# Mutating a minibinder against a TerB family protein

The target is a bacterial TerB family tellurite resistance protein, or possibly one domain of it.

Target sequence: MISESAQRLKIMIEKAIEDHKITRDEYDQIIHIATEDGHIDRQEQVLLQQLQEMIENGMVKWGLR

Starting binder sequence: SPEAADNAVLALLLRVEIRIYQNPRDARLARRLLRALIRETPRLHPFIRREWRDFIRDILRRIRNDPRFSPEVKAVFAEFERVVDAELPPD

Here is the predicted structure of the unmutated complex.
């Protein structure tokens, strides 16, 4: 079962990475959703680790280029 | 490669921010993580240096305004705003 905030986070990440780029505004929104209830739960941590890996391997870039 | 270095530093930023938000009262951890992040910034392509500096400063400012973080952690962030200004000056 996925938490409501983890579901919103997943949707936001998926929307943000559609063009293989993540902007500063999208990054801020992602962190806001993940932290708005005072902590990052386990499901959110997994989603953020997946995003981190996509950035690290070049599948997603920060919107600097 | 320059692209691989940019990606690595940006991924590190996300990892650092996640751990800082998970540990809002641990100033020692926050300092260690921010030092690691700053140590890696020379690997960034010079063309993105200003945007990176502004991005980091915005993140540090956001945390200073967040009541979840202890005064000790907020002091670490204030310290690192000065480090960012000194090590990543505007062009």
């Amino acid at each position: 079962m996925i938490s409501e905030s983890a579901q919103r986070l997943k949707i936001m990440i998926e929307k943000a990475i559609e063009d293989h780029k993540i902007t500063r505004d999208e990054y801020d929104q992602i962190i806001h959703i993940a932290t708005e209830d005072g902590h990052i739960d386990r499901q959110e941590q997994v989603l953020l680790q997946q995003l981190q890996e996509m950035i690290e391997n070049g599948m997603v870039k920060w919107g600097l280029r | 490669s320059p692209e691989a270095a940019d990606n690595a530093v940006l991924a590190l930023l996300l990892r650092v921010e996640i751990r800082i938000y998970q540990n809002p009262r641990d100033a020692r951890l926050a300092r260690r993580l921010l030092r690691a992040l700053i140590r890696e910034t020379p690997r960034l392509h010079p063309f993105i240096r200003r945007e990176w500096r502004d991005f980091i400063r915005d993140i540090l400012r956001r945390i200073r305004n967040d009541p979840r973080f202890s005064p000790e952690v907020k002091a670490v962030f204030a310290e690192f705003e000065r480090v960012v200004d000194a090590e990543l000056p505007p062009d």

All structures and binding outcomes here are computational estimates, not measurements.

## Arginine in place of Ile18, alanine in place of Arg68

Problem: What happens when the binder gains a charge in helix 1 and loses one in a loop?

Solution: Predicted binding is greatly reduced. Originally, Ile18 rests on target Leu48, and Arg68 hydrogen-bonds to the backbone of target Thr35. The mutant cannot be placed reliably, leaving the cause unclear.

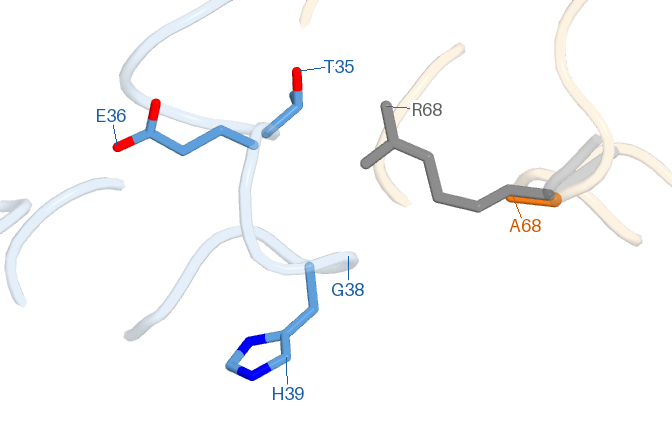
Alanine in place of Arg68, overlaid on the earlier pose near target Thr35 and Gly38, with the old side chain gray, the new orange and the target blue. Each close-up shows one of several predicted models, with close polar atoms joined by dashes; the text follows the consensus of the predictions, so the two can differ.

## Methionine in place of Glu3, tryptophan in place of Tyr21, methionine in place of Asp54, tyrosine in place of Ile59

Problem: Do fewer acids and bulkier side chains suit helices 1 and 3?

Solution: This mutant is predicted to bind worse than the starting design. Binder position 3 loses its salt bridge to target Lys61, a plausible cost. Trp21 meets target Thr35 as tyrosine does, while Met54 and Tyr59 find no lasting partner.

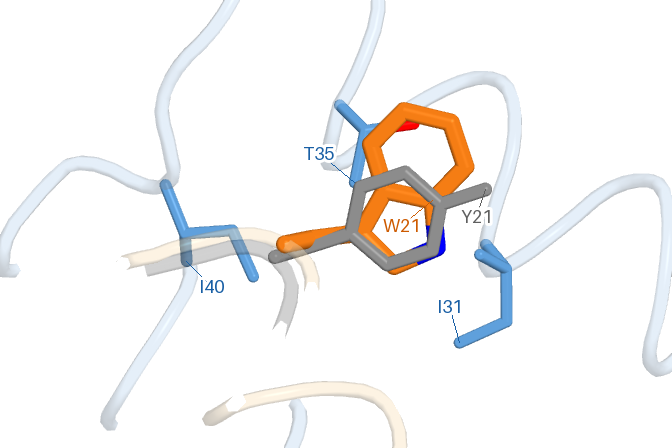
Tryptophan in place of Tyr21, beside target Ile31, Thr35 and Ile40.

## Valine in place of Leu14, aspartate in place of Glu51

Problem: What does shortening a side chain in each of helices 1 and 3 do?

Solution: The modelled interaction gets much weaker. Val14 keeps target Tyr27 and Gln52 but no longer reaches Leu51, and Asp51 only grazes target Leu64, which glutamate lies against. Either shortening may loosen the fit.

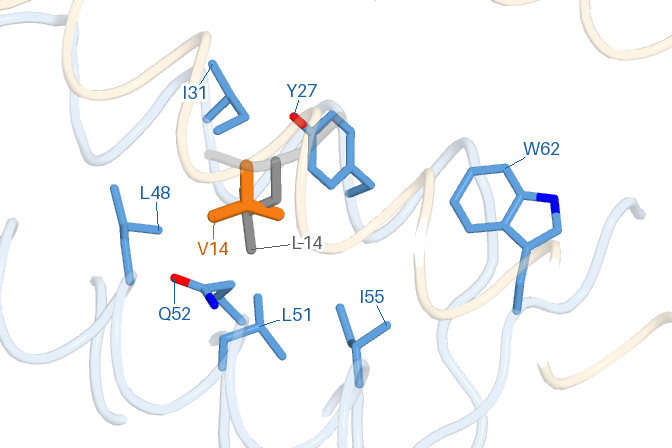
Valine in place of Leu14, near target Tyr27, Leu51 and Gln52.

## Arginine in place of Asn7, isoleucine in place of Leu10

Problem: How does helix 1 take a long cation and a shifted branch?

Solution: The pair is predicted to be deleterious. Arg7 reaches further than asparagine, bonding to the backbone of target Glu56, and Ile10 retains leucine's partners. Binder Ala11, however, loses target Ile55, perhaps outweighing the gain.

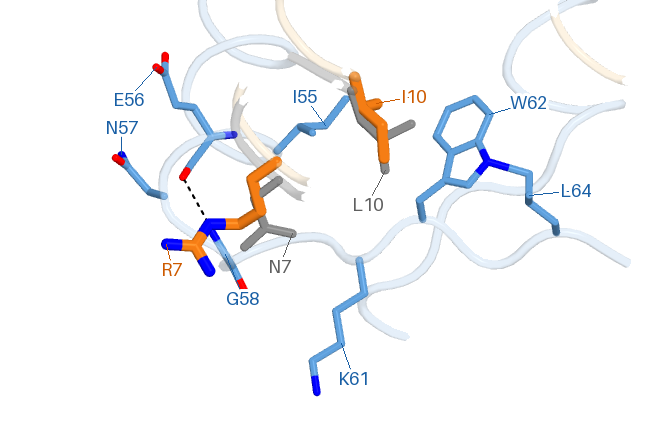
Arginine in place of Asn7 and isoleucine in place of Leu10, near target Ile55, Glu56 and Trp62.

## Alanine in place of Leu10, histidine in place of Leu44

Problem: What follows from replacing leucines in helix 1 and a loop?

Solution: Predicted binding is improved, and this mutant becomes the running best. Ala10 keeps target Trp62 but gives up Ile55, while binder Asn7 gains hydrogen bonds to the target backbone at Ile55 and Val60. The smaller residue may let the helix settle closer. Position 44 stays off the interface, though its contribution is not isolated.

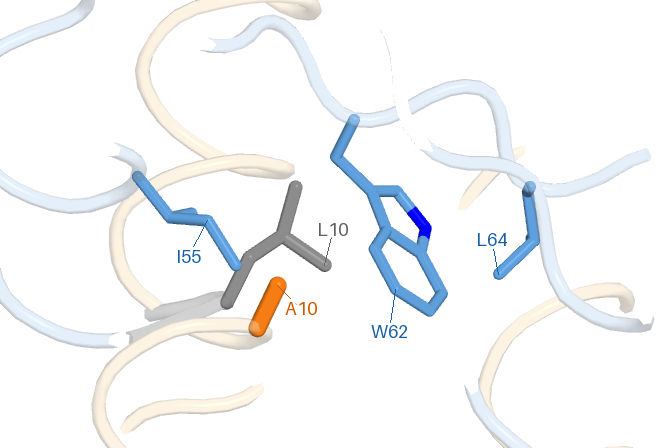
Alanine in place of Leu10, near target Ile55, Trp62 and Leu64.

## Tyrosine in place of Leu14, threonine in place of Glu51

Problem: How do a ring in helix 1 and a small neutral residue in helix 3 fare?

Solution: They are predicted to be severely damaging, and no trustworthy pose emerges. Tyrosine may crowd leucine's niche among target Tyr27, Leu51 and Gln52, while threonine cannot reproduce glutamate's salt bridge to target Arg65.

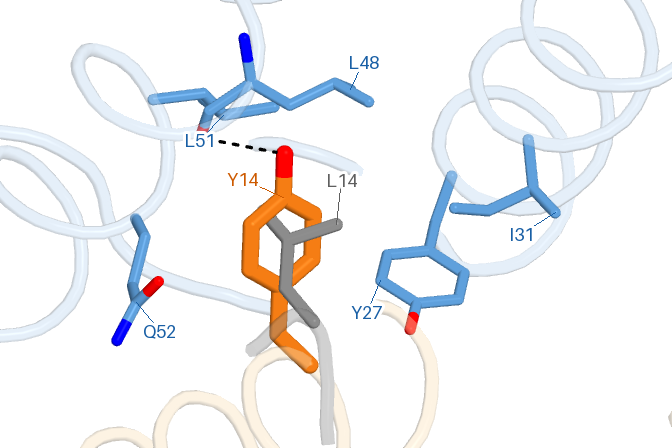
Tyrosine in place of Leu14, with target Tyr27, Leu51 and Gln52.

## Aspartate in place of Glu3, alanine in place of Arg68

Problem: What if a shorter acid in helix 1 accompanies the loop alanine?

Solution: The combination is predicted to be beneficial and is carried forward. Unlike Glu3 in the preceding design, Asp3 forms salt bridges with target Lys61 and Arg65. These may outweigh the hydrogen bond to target Thr35 lost at position 68, where alanine still touches target Gly38.

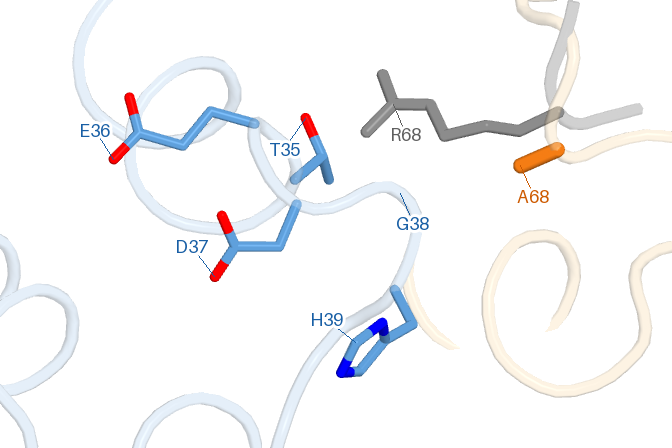
Alanine in place of Arg68, beside target Thr35 through His39.

## Methionine in place of Leu13, methionine in place of Glu17

Problem: Do two flexible, nonpolar side chains suit helix 1?

Solution: The mutant is predicted to bind far worse than the running best. Position 13 still meets target Tyr27, but position 17 loses its hydrogen bond and packing there, keeping only target Ile31. Binder Trp52 also leaves target Trp62 and Leu64. Glutamate's bond may help align the surfaces.

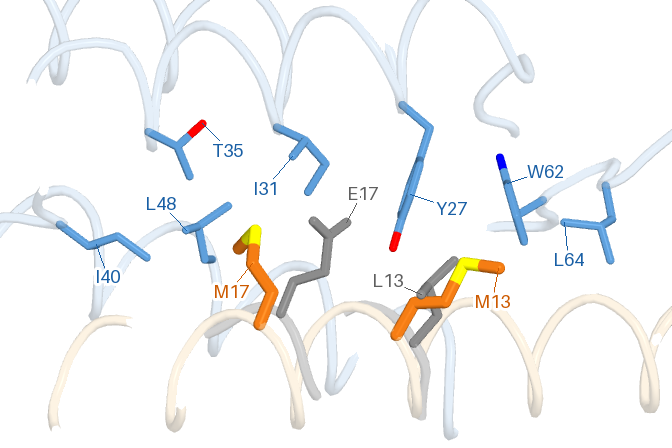
Methionines in place of Leu13 and Glu17, near target Tyr27 and Ile31.

## Asparagine in place of Asp6, methionine in place of Ile18, alanine in place of Arg19, proline in place of Ala27

Problem: What comes of three mutations in helix 1 plus a proline in helix 2?

Solution: The modelled interaction gets stronger, and all four join the running best. Met18 keeps isoleucine's contact with target Leu48 and adds Gln49, plausibly through its longer reach. Asn6 loosens from target Trp62, positions 19 and 27 remain unengaged, and target Arg24 switches from binder Asp58 to Glu51. No single mutation can be credited.

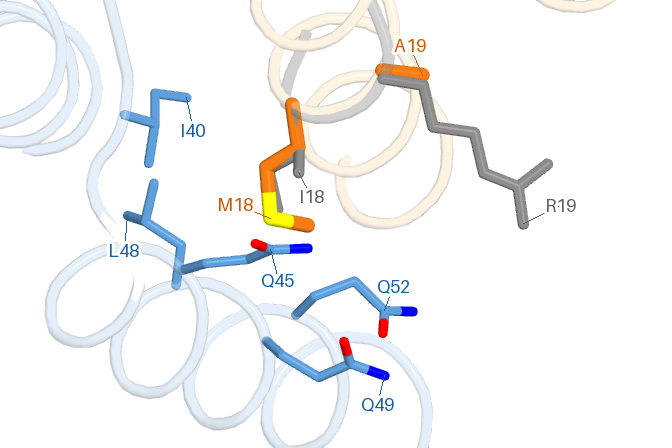
Methionine in place of Ile18 and alanine in place of Arg19, with target Leu48 and Gln49.

## Leucine in place of Ala10, isoleucine in place of Met18

Problem: What happens when two starting residues return to helix 1?

Solution: Predicted binding is reduced. Leu10 adds target Tyr27 and Ile55, and Ile18 trades target Gln49 for Ile40. Yet binder Asp3 and Glu51 lose their salt bridges to target Lys61 and Arg24, respectively, suggesting that the altered packing has costs elsewhere.

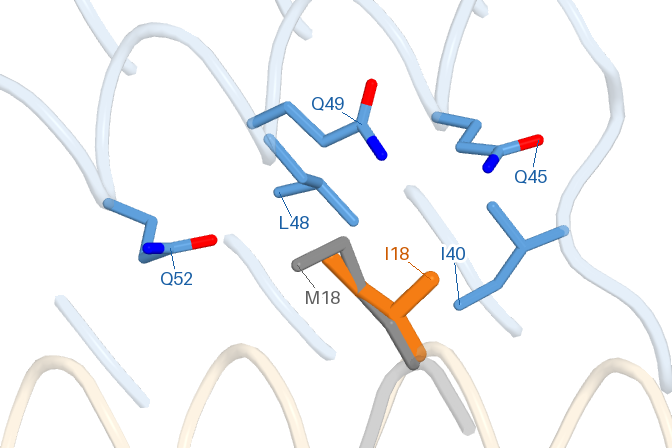
Isoleucine in place of Met18, near target Ile40, Leu48 and Gln49.

## Leucine in place of Ala10, leucine in place of Met18, glutamine in place of Phe47, asparagine in place of Ala68

Problem: How do leucines in helix 1 combine with amides in helix 3 and a loop?

Solution: Together they are predicted to be strongly deleterious. Leu10 again adds packing, Asn68 bonds to the backbone of target Gly38, and Gln47 has no steady partner. Leu18 abandons target Leu48 and Gln49 for Ile40, and binder Glu51 releases target Arg24; these losses may dominate.

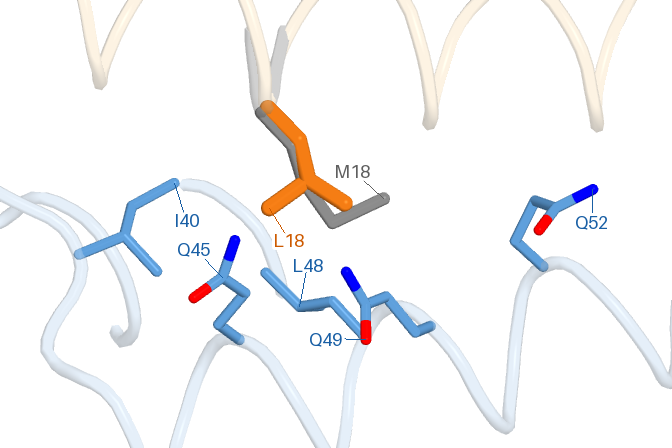
Leucine in place of Met18, near target Ile40, Leu48 and Gln49.

## Aspartate in place of Asn7, leucine in place of Arg15

Problem: What does making helix 1 more negative do?

Solution: The modelled interaction gets far weaker, with no dependable bound arrangement. Aspartate's side chain cannot donate hydrogen bonds to the target backbone as asparagine's can, and leucine cannot replace arginine's salt bridge to target Glu56. Either could matter.

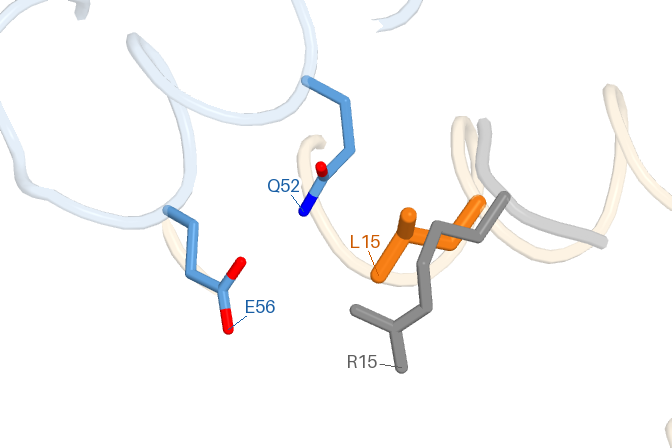
Leucine in place of Arg15, overlaid on the earlier pose beside target Gln52 and Glu56.

## Tryptophan in place of Asn7, serine in place of Ala10, lysine in place of Glu51, valine in place of Arg62

Problem: How do added bulk in helix 1 and altered charges in helix 3 play out?

Solution: Predicted binding is sharply reduced, and the binder's placement is uncertain. Tryptophan may not fit where asparagine bonds to the target backbone, and lysine could repel glutamate's partners, target Arg24 and Arg65.

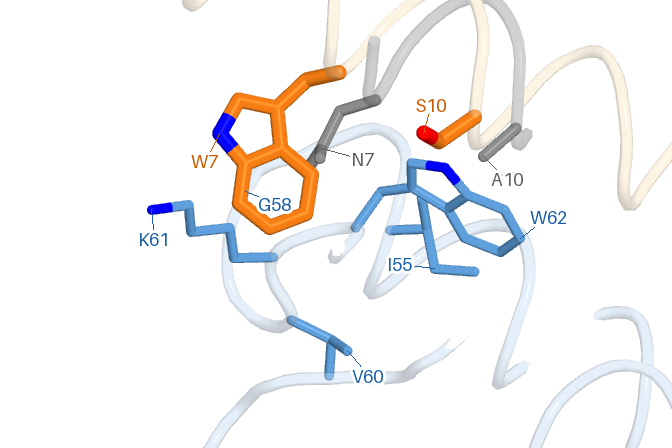
Tryptophan in place of Asn7 and serine in place of Ala10, overlaid on the earlier pose near target Ile55, Val60 and Trp62.

## Threonine in place of Ala11, leucine in place of Met18, phenylalanine in place of Trp52, isoleucine in place of Phe55

Problem: What results from reshaping nonpolar residues in helices 1 and 3?

Solution: The mutant is predicted to bind much worse. On the target, position 11 loses Ile55 but bonds to the Glu56 backbone, position 18 trades Gln49 for Ile40 and Gln45, and position 52 keeps Trp62. Binder Ile55 misses target Tyr27 and Asp28, which phenylalanine's broader ring covers. The damage may be shared.

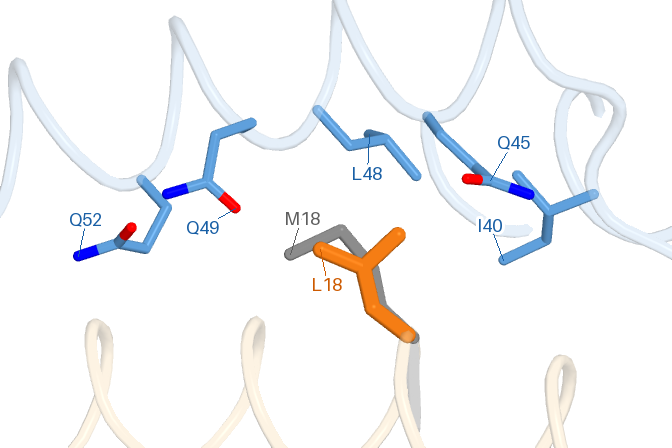
Leucine in place of Met18, near target Ile40, Gln45 and Leu48.

## Arginine in place of Met18, valine in place of Ile38, asparagine in place of Phe47, glutamate in place of Asp54

Problem: How does arginine in helix 1 fare alongside mutations in helices 2 and 3?

Solution: The set is predicted to be tolerated, without displacing the running best. Arg18 retains methionine's partners and hydrogen-bonds to target Gln45 and Gln52, so arginine can fit here despite the first mutant's result. Glu54 gains a salt bridge to target Arg65, while Val38 and Asn47 sit apart. Losses, including binder Phe55's contact with target Asp28, may cancel the gains.

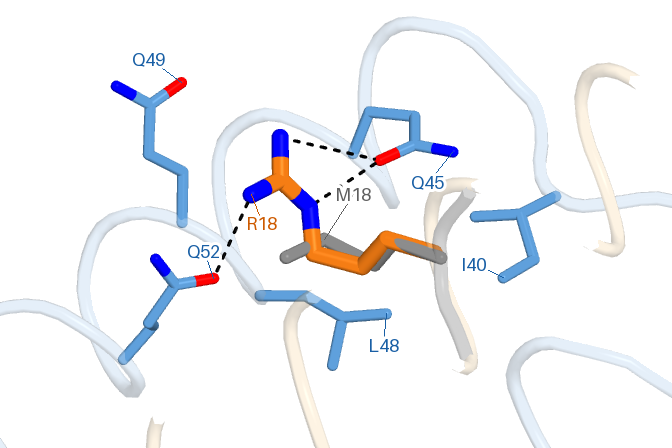
Arginine in place of Met18, near target Gln45, Leu48 and Gln52.

## Glutamate in place of Pro2, valine in place of Ile38

Problem: What do an acid early in helix 1 and a smaller residue in helix 2 bring?

Solution: Predicted binding is essentially unchanged, and neither mutation is kept. Neither position steadily engages the target before or after, which fits this result, although binder Glu51 loses a backbone hydrogen bond with target Arg24.

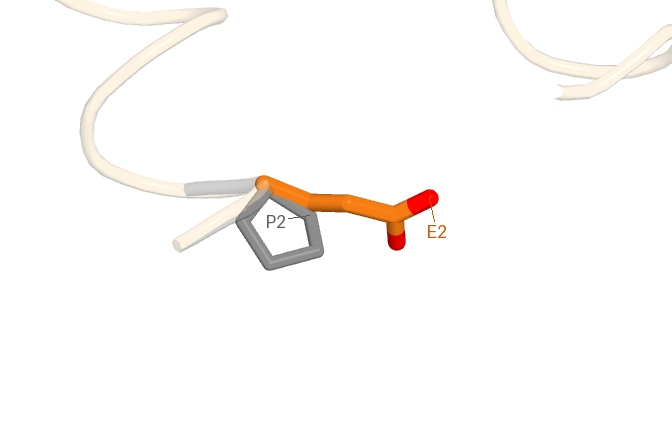
Glutamate in place of Pro2, with no target residue near enough to show.

## What this target wants from a binder

The best design overall is the mutant that introduces Asn6, Met18, Ala19 and Pro27, having inherited Asp3, Ala10, His44 and Ala68. It has a confidently modelled interface and is predicted to bind far better than the start.

Final binder sequence: SPDAANNAVAALLLRVEMAIYQNPRDPRLARRLLRALIRETPRHHPFIRREWRDFIRDILRRIRNDPAFSPEVKAVFAEFERVVDAELPPD

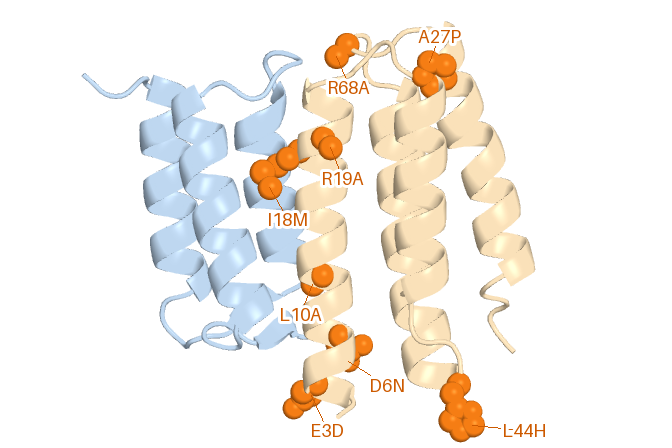
The final complex, with the target pale blue, the binder pale orange and mutated side chains as orange spheres.

Because the mutations come in groups, single-position preferences are inferences. In helix 1, the predictions favor a short acid at 3 facing target Lys61, asparagine at 7 bonding to the target backbone, and a small alanine at 10 against target Trp62. Further along, they favor Leu14 reaching target Leu51, Arg15 pairing with target Glu56, Glu17 bonding to target Tyr27, and a long methionine or arginine at 18 spanning target Leu48 and Gln49. In helix 3, they favor Glu51 between target Arg24 and Arg65, with aromatic Trp52 and Phe55 against target Trp62.

The predictions argue against resizing binder Leu14, adding bulk at 7 or 10, or removing the charges at 15, 17 and 51, even when new contacts appear elsewhere.